Shaping a minibinder against a bacterial amidase

The surface we are covering is a largely hydrophobic patch of helices, with charged residues around its rim and strands along one side. It belongs to an N-acetylmuramoyl-L-alanine amidase from Bacillaceae, and our binder is a helical protein of 66 residues. Every structure and outcome here is a computed prediction, untested by experiment.

The target: MGWSQISQHLTTFPDGKVVVGRPFDTPPEGSFGLQNKSVMHAIEANSLAIENVGNFDKNRMTEEQKETIITITALLSLKFGLTPSIESITYHHWWDINSGERVLDKSEGHAVKTCPGTEFFGGNSTTSAKNNFYPLVLSKMKEISASMR

The starting binder: QRSLVRLLRIYIDILEEMMASGAVKSEFMDDMFDIVEAMAERNADGNPELEELLRKVKELRAEFNN

Backbone model:
Amino acid sequence: MGWSQISQHLTTFPDGKVVVGRPFDTPPEGSFGLQNKSVMHAIEANSLAIENVGNFDKNRMTEEQKETIITITALLSLKFGLTPSIESITYHHWWDINSGERVLDKSEGHAVKTCPGTEFFGGNSTTSAKNNFYPLVLSKMKEISASMR
Amino acid sequence: QRSLVRLLRIYIDILEEMMASGAVKSEFMDDMFDIVEAMAERNADGNPELEELLRKVKELRAEFNN
Repeated sequence: MGWSQISQHLTTFPDGKVVVGRPFDTPPEGSFGLQNKSVMHAIEANSLAIENVGNFDKNRMTEEQKETIITITALLSLKFGLTPSIESITYHHWWDINSGERVLDKSEGHAVKTCPGTEFFGGNSTTSAKNNFYPLVLSKMKEISASMR
Repeated sequence: QRSLVRLLRIYIDILEEMMASGAVKSEFMDDMFDIVEAMAERNADGNPELEELLRKVKELRAEFNN
């Protein structure tokens, strides 16, 4: 696998596998015009971009891919000392790709992508993330922490 | 416990890929290994699947440090 074919730090797959792409100390590729936003953000200093293979505007995720996404997000959140929220874990959909403006659910009139997709854990809105994704990540973080004691 | 076994297998697969890629700094890898090793060590006693995973983590970590 060549680095030039992967523009994200991490890529998840329907079979539950993960591939590491660009070096973690570099900004996500394809953020031209967005470089100052580091829209995948820093979670203060070191934003990591995760791509999930699949068209989740049309298709459901496999259970294997869901588990991998939750697990790796929880591990990274523990590593960086983050509480899952719209400030710490962001969706590409919430940003104007031309201006870099953070628009959240106010996508009308802006150049936004649908990533991670309308079927991604109930949808790509801030409400879907808060209700469906972040609680699963937090629950997994607690499970990992408890298993370490 | 089977849910912990599945979690550790996913985590070990992620660590292997991170290690093989060369894209992740050693300090980051050490932190991730600390988490996985602690999870396995705290829970492995008397569970042959978890004992095997602990052995695998230690082998992988030794390879990483070599």

Each step makes replacements in the binder and is compared with the best design so far.

1. We begin with Glu17Asp/Ala38Arg. Glu17 touches the target's Val19 and hydrogen-bonds to its Val20 backbone, while Ala38 meets the target's Met148. The pair is predicted to impair binding. No reliable pose emerges, so contacts cannot tell us why, and we keep the starting design.

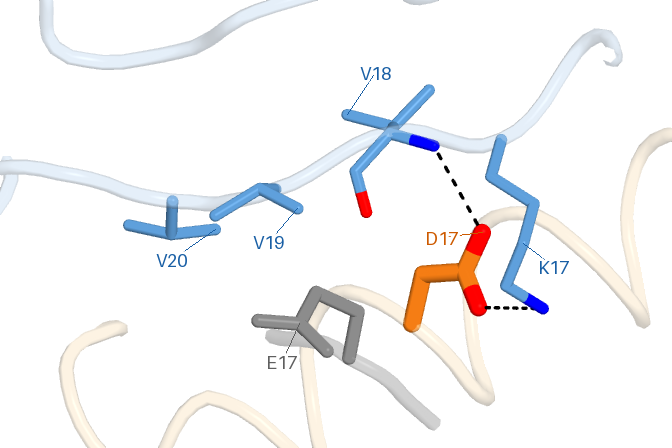
Glu17Asp beside the target's Lys17 and Val18 to Val20, with the old side chain gray, the new one orange and target residues blue. In every panel, a dashed line is a polar contact in that particular model; the text counts only contacts that most of the models share.

2. Next is Ile14Leu/Glu17Gln/Ser21Gln. Ile14 rests against the target's Val18 and Ile72, and the other two against its Val20. If these replacements were made, predicted binding would be about the same. Gln17 bonds to the Val18 and Val20 backbones, but Leu14 only grazes the target, so gains and losses may cancel. We keep none.

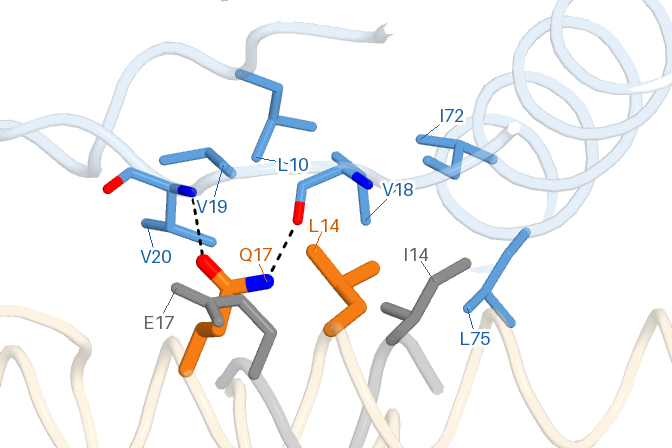
Glu17Gln and Ile14Leu near the target's Val18, Val20 and Ile72.

3. In Leu7Asp/Ala38Arg, the outgoing leucine touches the target's Thr71 and Lys140, and the alanine its Met148. According to the structural model, binding increases greatly. Asp7 forms a salt bridge with Lys140, despite the target's nearby Glu67 and Glu143, and Arg38 hydrogen-bonds to the Met148 backbone. Either polar link could be responsible, and both replacements stay.

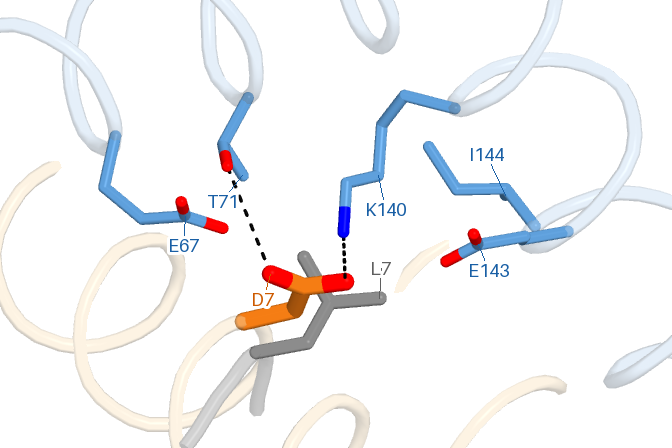
Leu7Asp among the target's Glu67, Thr71, Lys140 and Glu143.

4. Now take Arg6Asn/Val24Leu/Lys25Arg. Arg6 and Lys25 form salt bridges with the target's Glu67 and Asp25 respectively, and Val24 touches its Phe24. The result is predicted to be a worse binder, and we set it aside. Leu24 and Arg25 preserve their contacts, but Asn6 has no lasting partner and Ala23 loses its backbone bond to Phe24. Those losses may explain the decline.

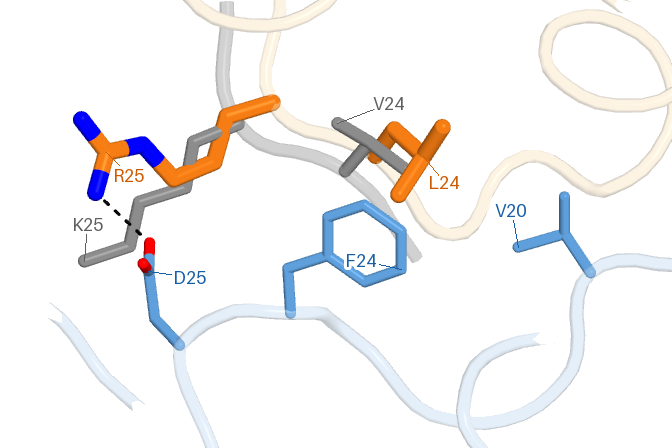
Val24Leu and Lys25Arg beside the target's Phe24 and Asp25.

5. Met18Trp/Asp31Thr changes a methionine touching the target's Phe24 and an aspartate paired with its Lys79. Following this change, the binder is expected to bind far less tightly, and we drop it. The model cannot place it with confidence; crowding by tryptophan and the missing charge are both plausible causes.

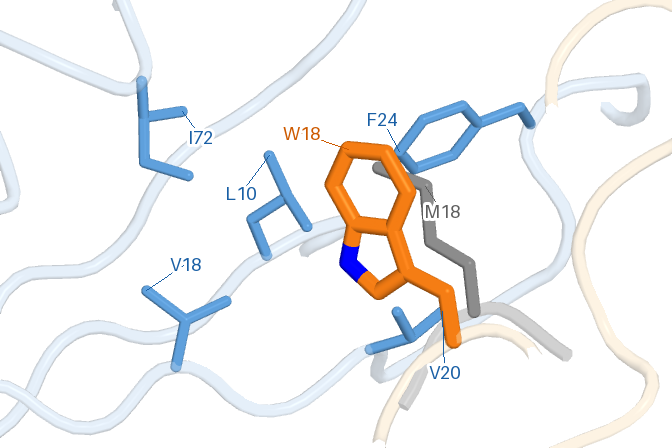
Met18Trp near the target's Val18, Val20, Phe24 and Ile72.

6. Lys25Leu/Arg38Leu replaces the partners of the target's Asp25 and Met148 backbone. Here predicted binding goes down sharply, so both originals remain. Leu25 leaves the interface, and Leu38 touches Met148 but cannot hydrogen-bond through its side chain. The binder's Glu17 and Ala23 lose backbone bonds too, suggesting that polar links help seat the edges.

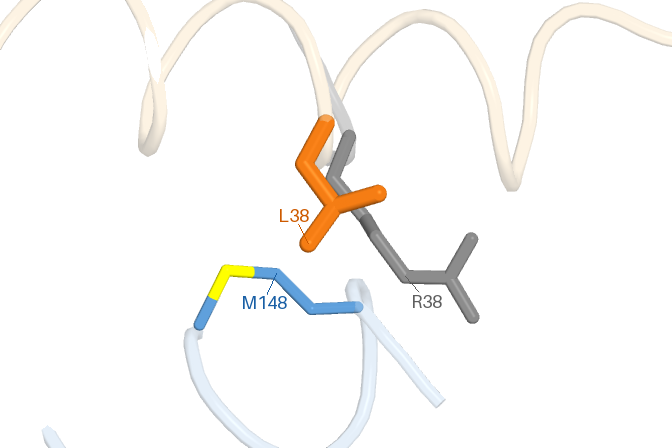
Arg38Leu beside the target's Met148.

7. Ile10Arg changes a single residue, which lies against the target's Thr71. It is predicted to improve binding, and we carry it forward. Arg10 still touches Thr71, reaches the target's Glu67 and hydrogen-bonds to its Thr68. A long chain with a positive tip seems well suited to this polar, acidic rim.

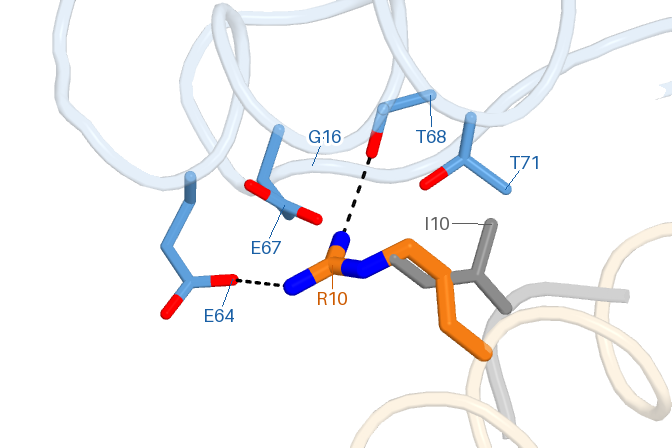
Ile10Arg near the target's Glu64, Glu67, Thr68 and Thr71.

8. Consider Phe28Ile/Arg42Asp. Phe28 nestles among the target's Phe24, Leu76, Lys79 and Phe80, while Arg42 touches its Met148 and bonds to its Arg149 backbone. If we made these replacements, modelled binding would be badly compromised, so we keep neither. There is no dependable pose to inspect, though isoleucine might fit poorly or aspartate might be too short.

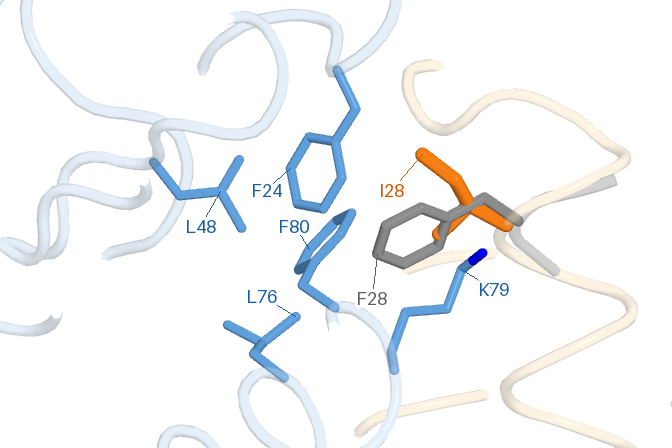
Phe28Ile among the target's Phe24, Leu76, Lys79 and Phe80.

9. In Tyr11Ile/Asp13Arg, the tyrosine touches the target's Thr71 and Ile144, and the aspartate has no steady partner. The model predicts increased binding, and both replacements stay. Ile11 meets Thr71 and the target's Leu75, while Arg13 makes no lasting contact. A compact hydrophobic residue may fit better, or the charge reversal may suit the acidic rim.

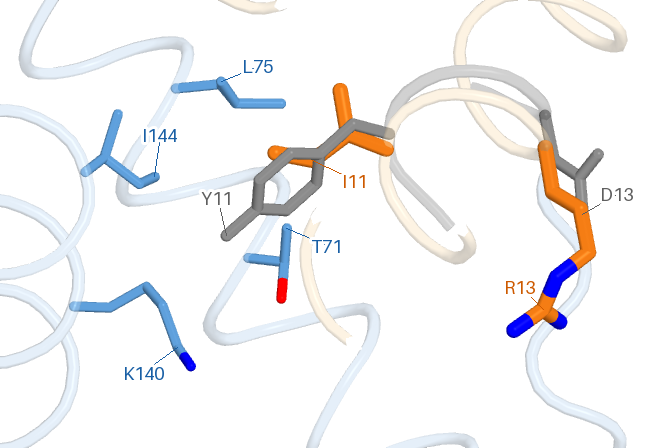
Tyr11Ile and Asp13Arg, with the target's Thr71, Leu75, Lys140 and Ile144.

10. Phe28Tyr/Met39Leu alters the ring beside the target's Leu76 and Phe80, and the methionine against its Ile144. This is expected to be a much worse binder, and we discard it. Its pose is uncertain, so we can only suspect a hydroxyl in hydrophobic surroundings or leucine's shorter reach.

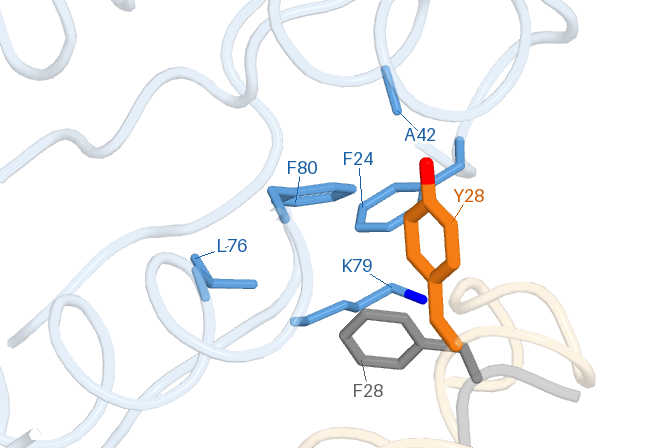
Phe28Tyr among the target's Phe24, Leu76, Lys79 and Phe80.

11. Glu51Gln changes a residue in the third helix with no steady target contact. Afterwards, the binder is expected to bind about as tightly as the best design so far. Gln51 also stays clear of the target, which presumably explains the indifference. We keep glutamate.

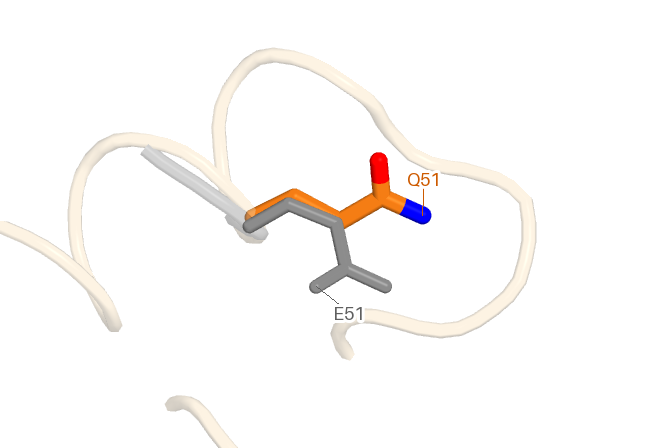
Glu51Gln, with no target residue close enough to draw.

12. We turn to Glu17Asp/Glu27Pro/Met32Phe. Glu17 now touches the target's Lys17 and bonds to its Val18 backbone, Glu27 has no steady partner, and Met32 touches the target's Lys79. Predicted binding goes up, and we adopt all three. Asp17 keeps those contacts, Pro27 meets the target's Gln8, and Phe32 reaches its Ile72, Leu75 and Leu76. Arg13 also pairs with the target's Glu64. Fuller hydrophobic coverage may help, though no replacement is isolated. Both replacements from step 1 are now aboard, so context evidently matters.

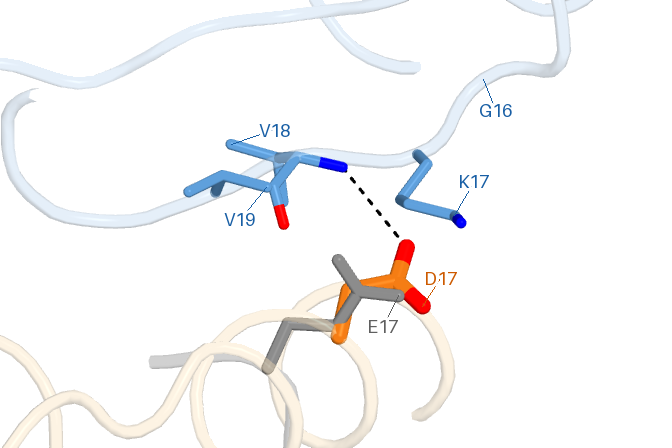
Glu17Asp beside the target's Gly16, Lys17, Val18 and Val19.

13. In Phe28Met/Arg38Phe, the outgoing ring touches the target's Gln8, Leu48, Leu76, Lys79 and Phe80, and the arginine bonds to its Met148 backbone. The pair makes little difference to predicted binding, and is not kept. Met28 loses Leu48 and Phe80, and Phe38 touches Met148 without the bond. The contacts do not readily explain this tolerance.

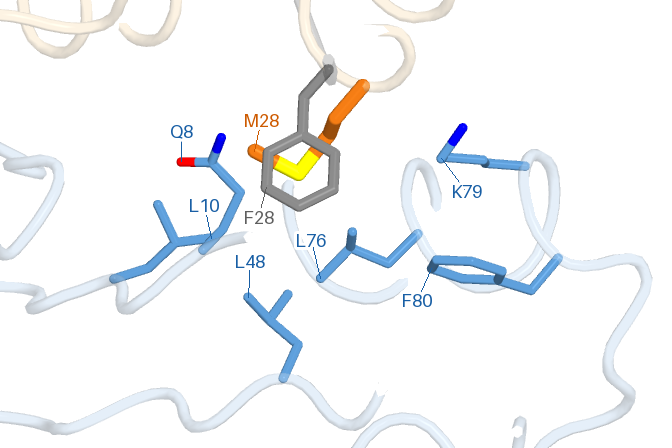
Phe28Met among the target's Gln8, Leu48, Leu76, Lys79 and Phe80.

14. Phe32Leu replaces the ring lying across the target's Ile72, Leu75 and Leu76. If it were made, computed binding would be essentially untouched. Leu32 retains only Leu75, suggesting that a smaller hydrophobic side chain suffices here. Phe32 stays.

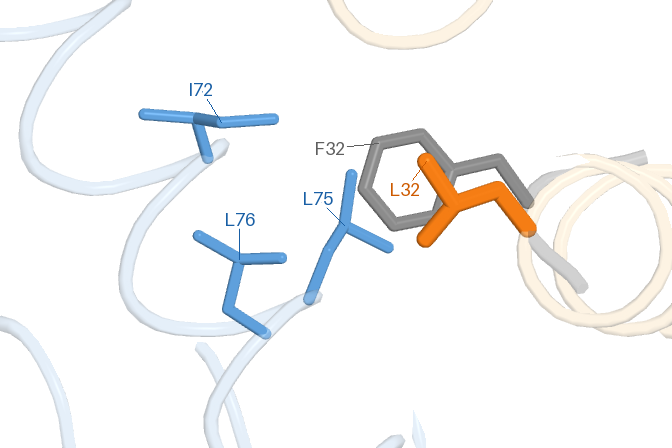
Phe32Leu beside the target's Ile72, Leu75 and Leu76.

15. With Ile14Leu/Asp31Asn, we change an isoleucine against the target's Val18, Thr71 and Ile72, and the aspartate paired with its Lys79. According to the model, binding decreases, so we keep neither. Asn31 trades the salt bridge for a hydrogen bond, Leu14 exchanges Ile72 for the target's Thr68, and Arg10 and Arg13 lose polar links. Since step 2 tolerates Leu14, the lost charge is a suspect, though the background differs.

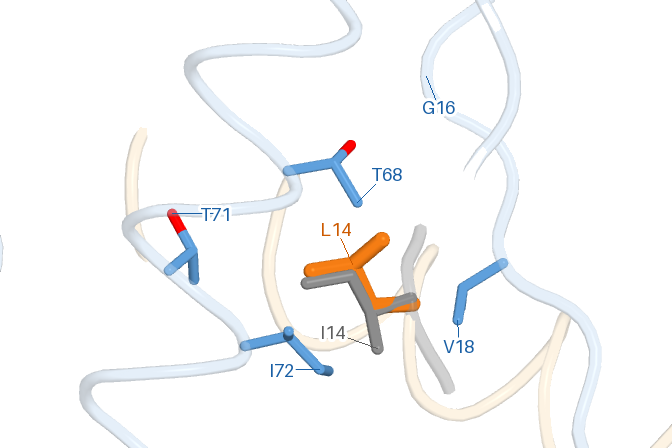
Ile14Leu near the target's Val18, Thr68, Thr71 and Ile72.

16. Asp17Asn/Phe28Leu changes the partner of the target's Val18 backbone and the ring beside its Leu76 and Phe80. This is predicted to be a neutral change, and we leave it. Asn17 keeps the backbone bond, which apparently needs no charge. Leu28 loses the target's Gln8, Leu48 and Phe80 but gains its Phe24, perhaps compensating.

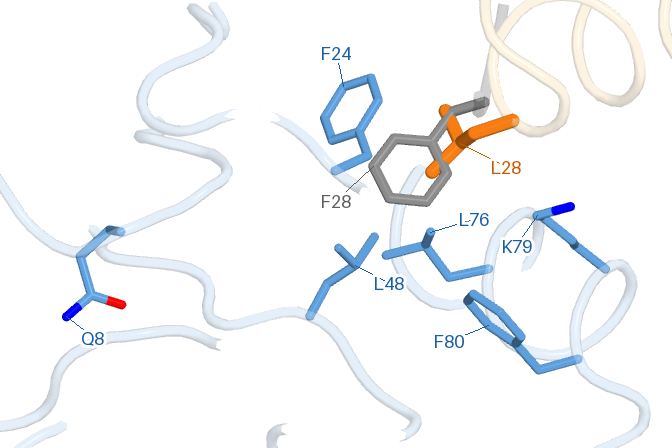
Phe28Leu among the target's Gln8, Phe24, Leu48, Leu76, Lys79 and Phe80.

The best design overall comes from step 12 and combines Leu7Asp/Ile10Arg/Tyr11Ile/Asp13Arg/Glu17Asp/Glu27Pro/Met32Phe/Ala38Arg. It is predicted to bind far better than the start, with a confidently modelled interface.

Its sequence: QRSLVRDLRRIIRILEDMMASGAVKSPFMDDFFDIVERMAERNADGNPELEELLRKVKELRAEFNN

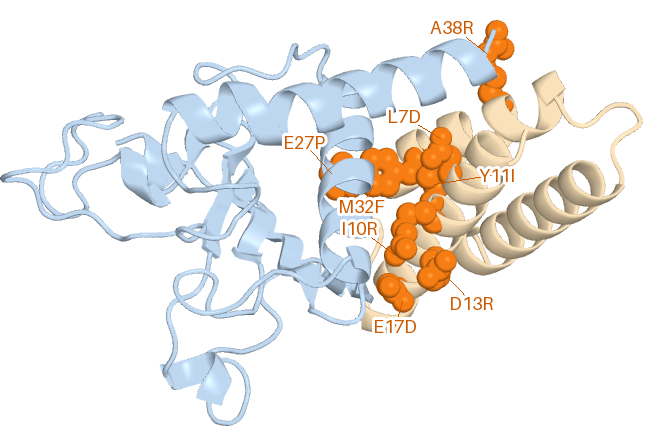
The final complex, with the target pale blue, the binder pale orange and side chains that differ from the start as orange spheres.

So what does this target want? The predictions favor a hydrophobic center, with binder positions 11, 14, 28, 32, 35 and 39 covering the target's Ile72, Leu75, Leu76, Phe80, Ile144 and Met148. Position 32 accepts phenylalanine or leucine, and in the final background position 28 appears to accept methionine or leucine too.

Around that center, they favor complementary charges: aspartates at binder positions 7 and 31 for the target's Lys140 and Lys79, and arginines at 10 and 13 near its Glu64. Arg10 is the only gain shown in isolation. Polar side chains at 17, 21, 38 and 43 bond to the target's backbone, although the bond from 38 seems dispensable.

The predictions discourage removing the charges at binder positions 6, 25 and 31, or introducing Trp18, Ile28, Tyr28, Leu39 or Asp42. Each of these comes paired with other replacements, so treat them as cautions about combinations whose individual costs remain unknown.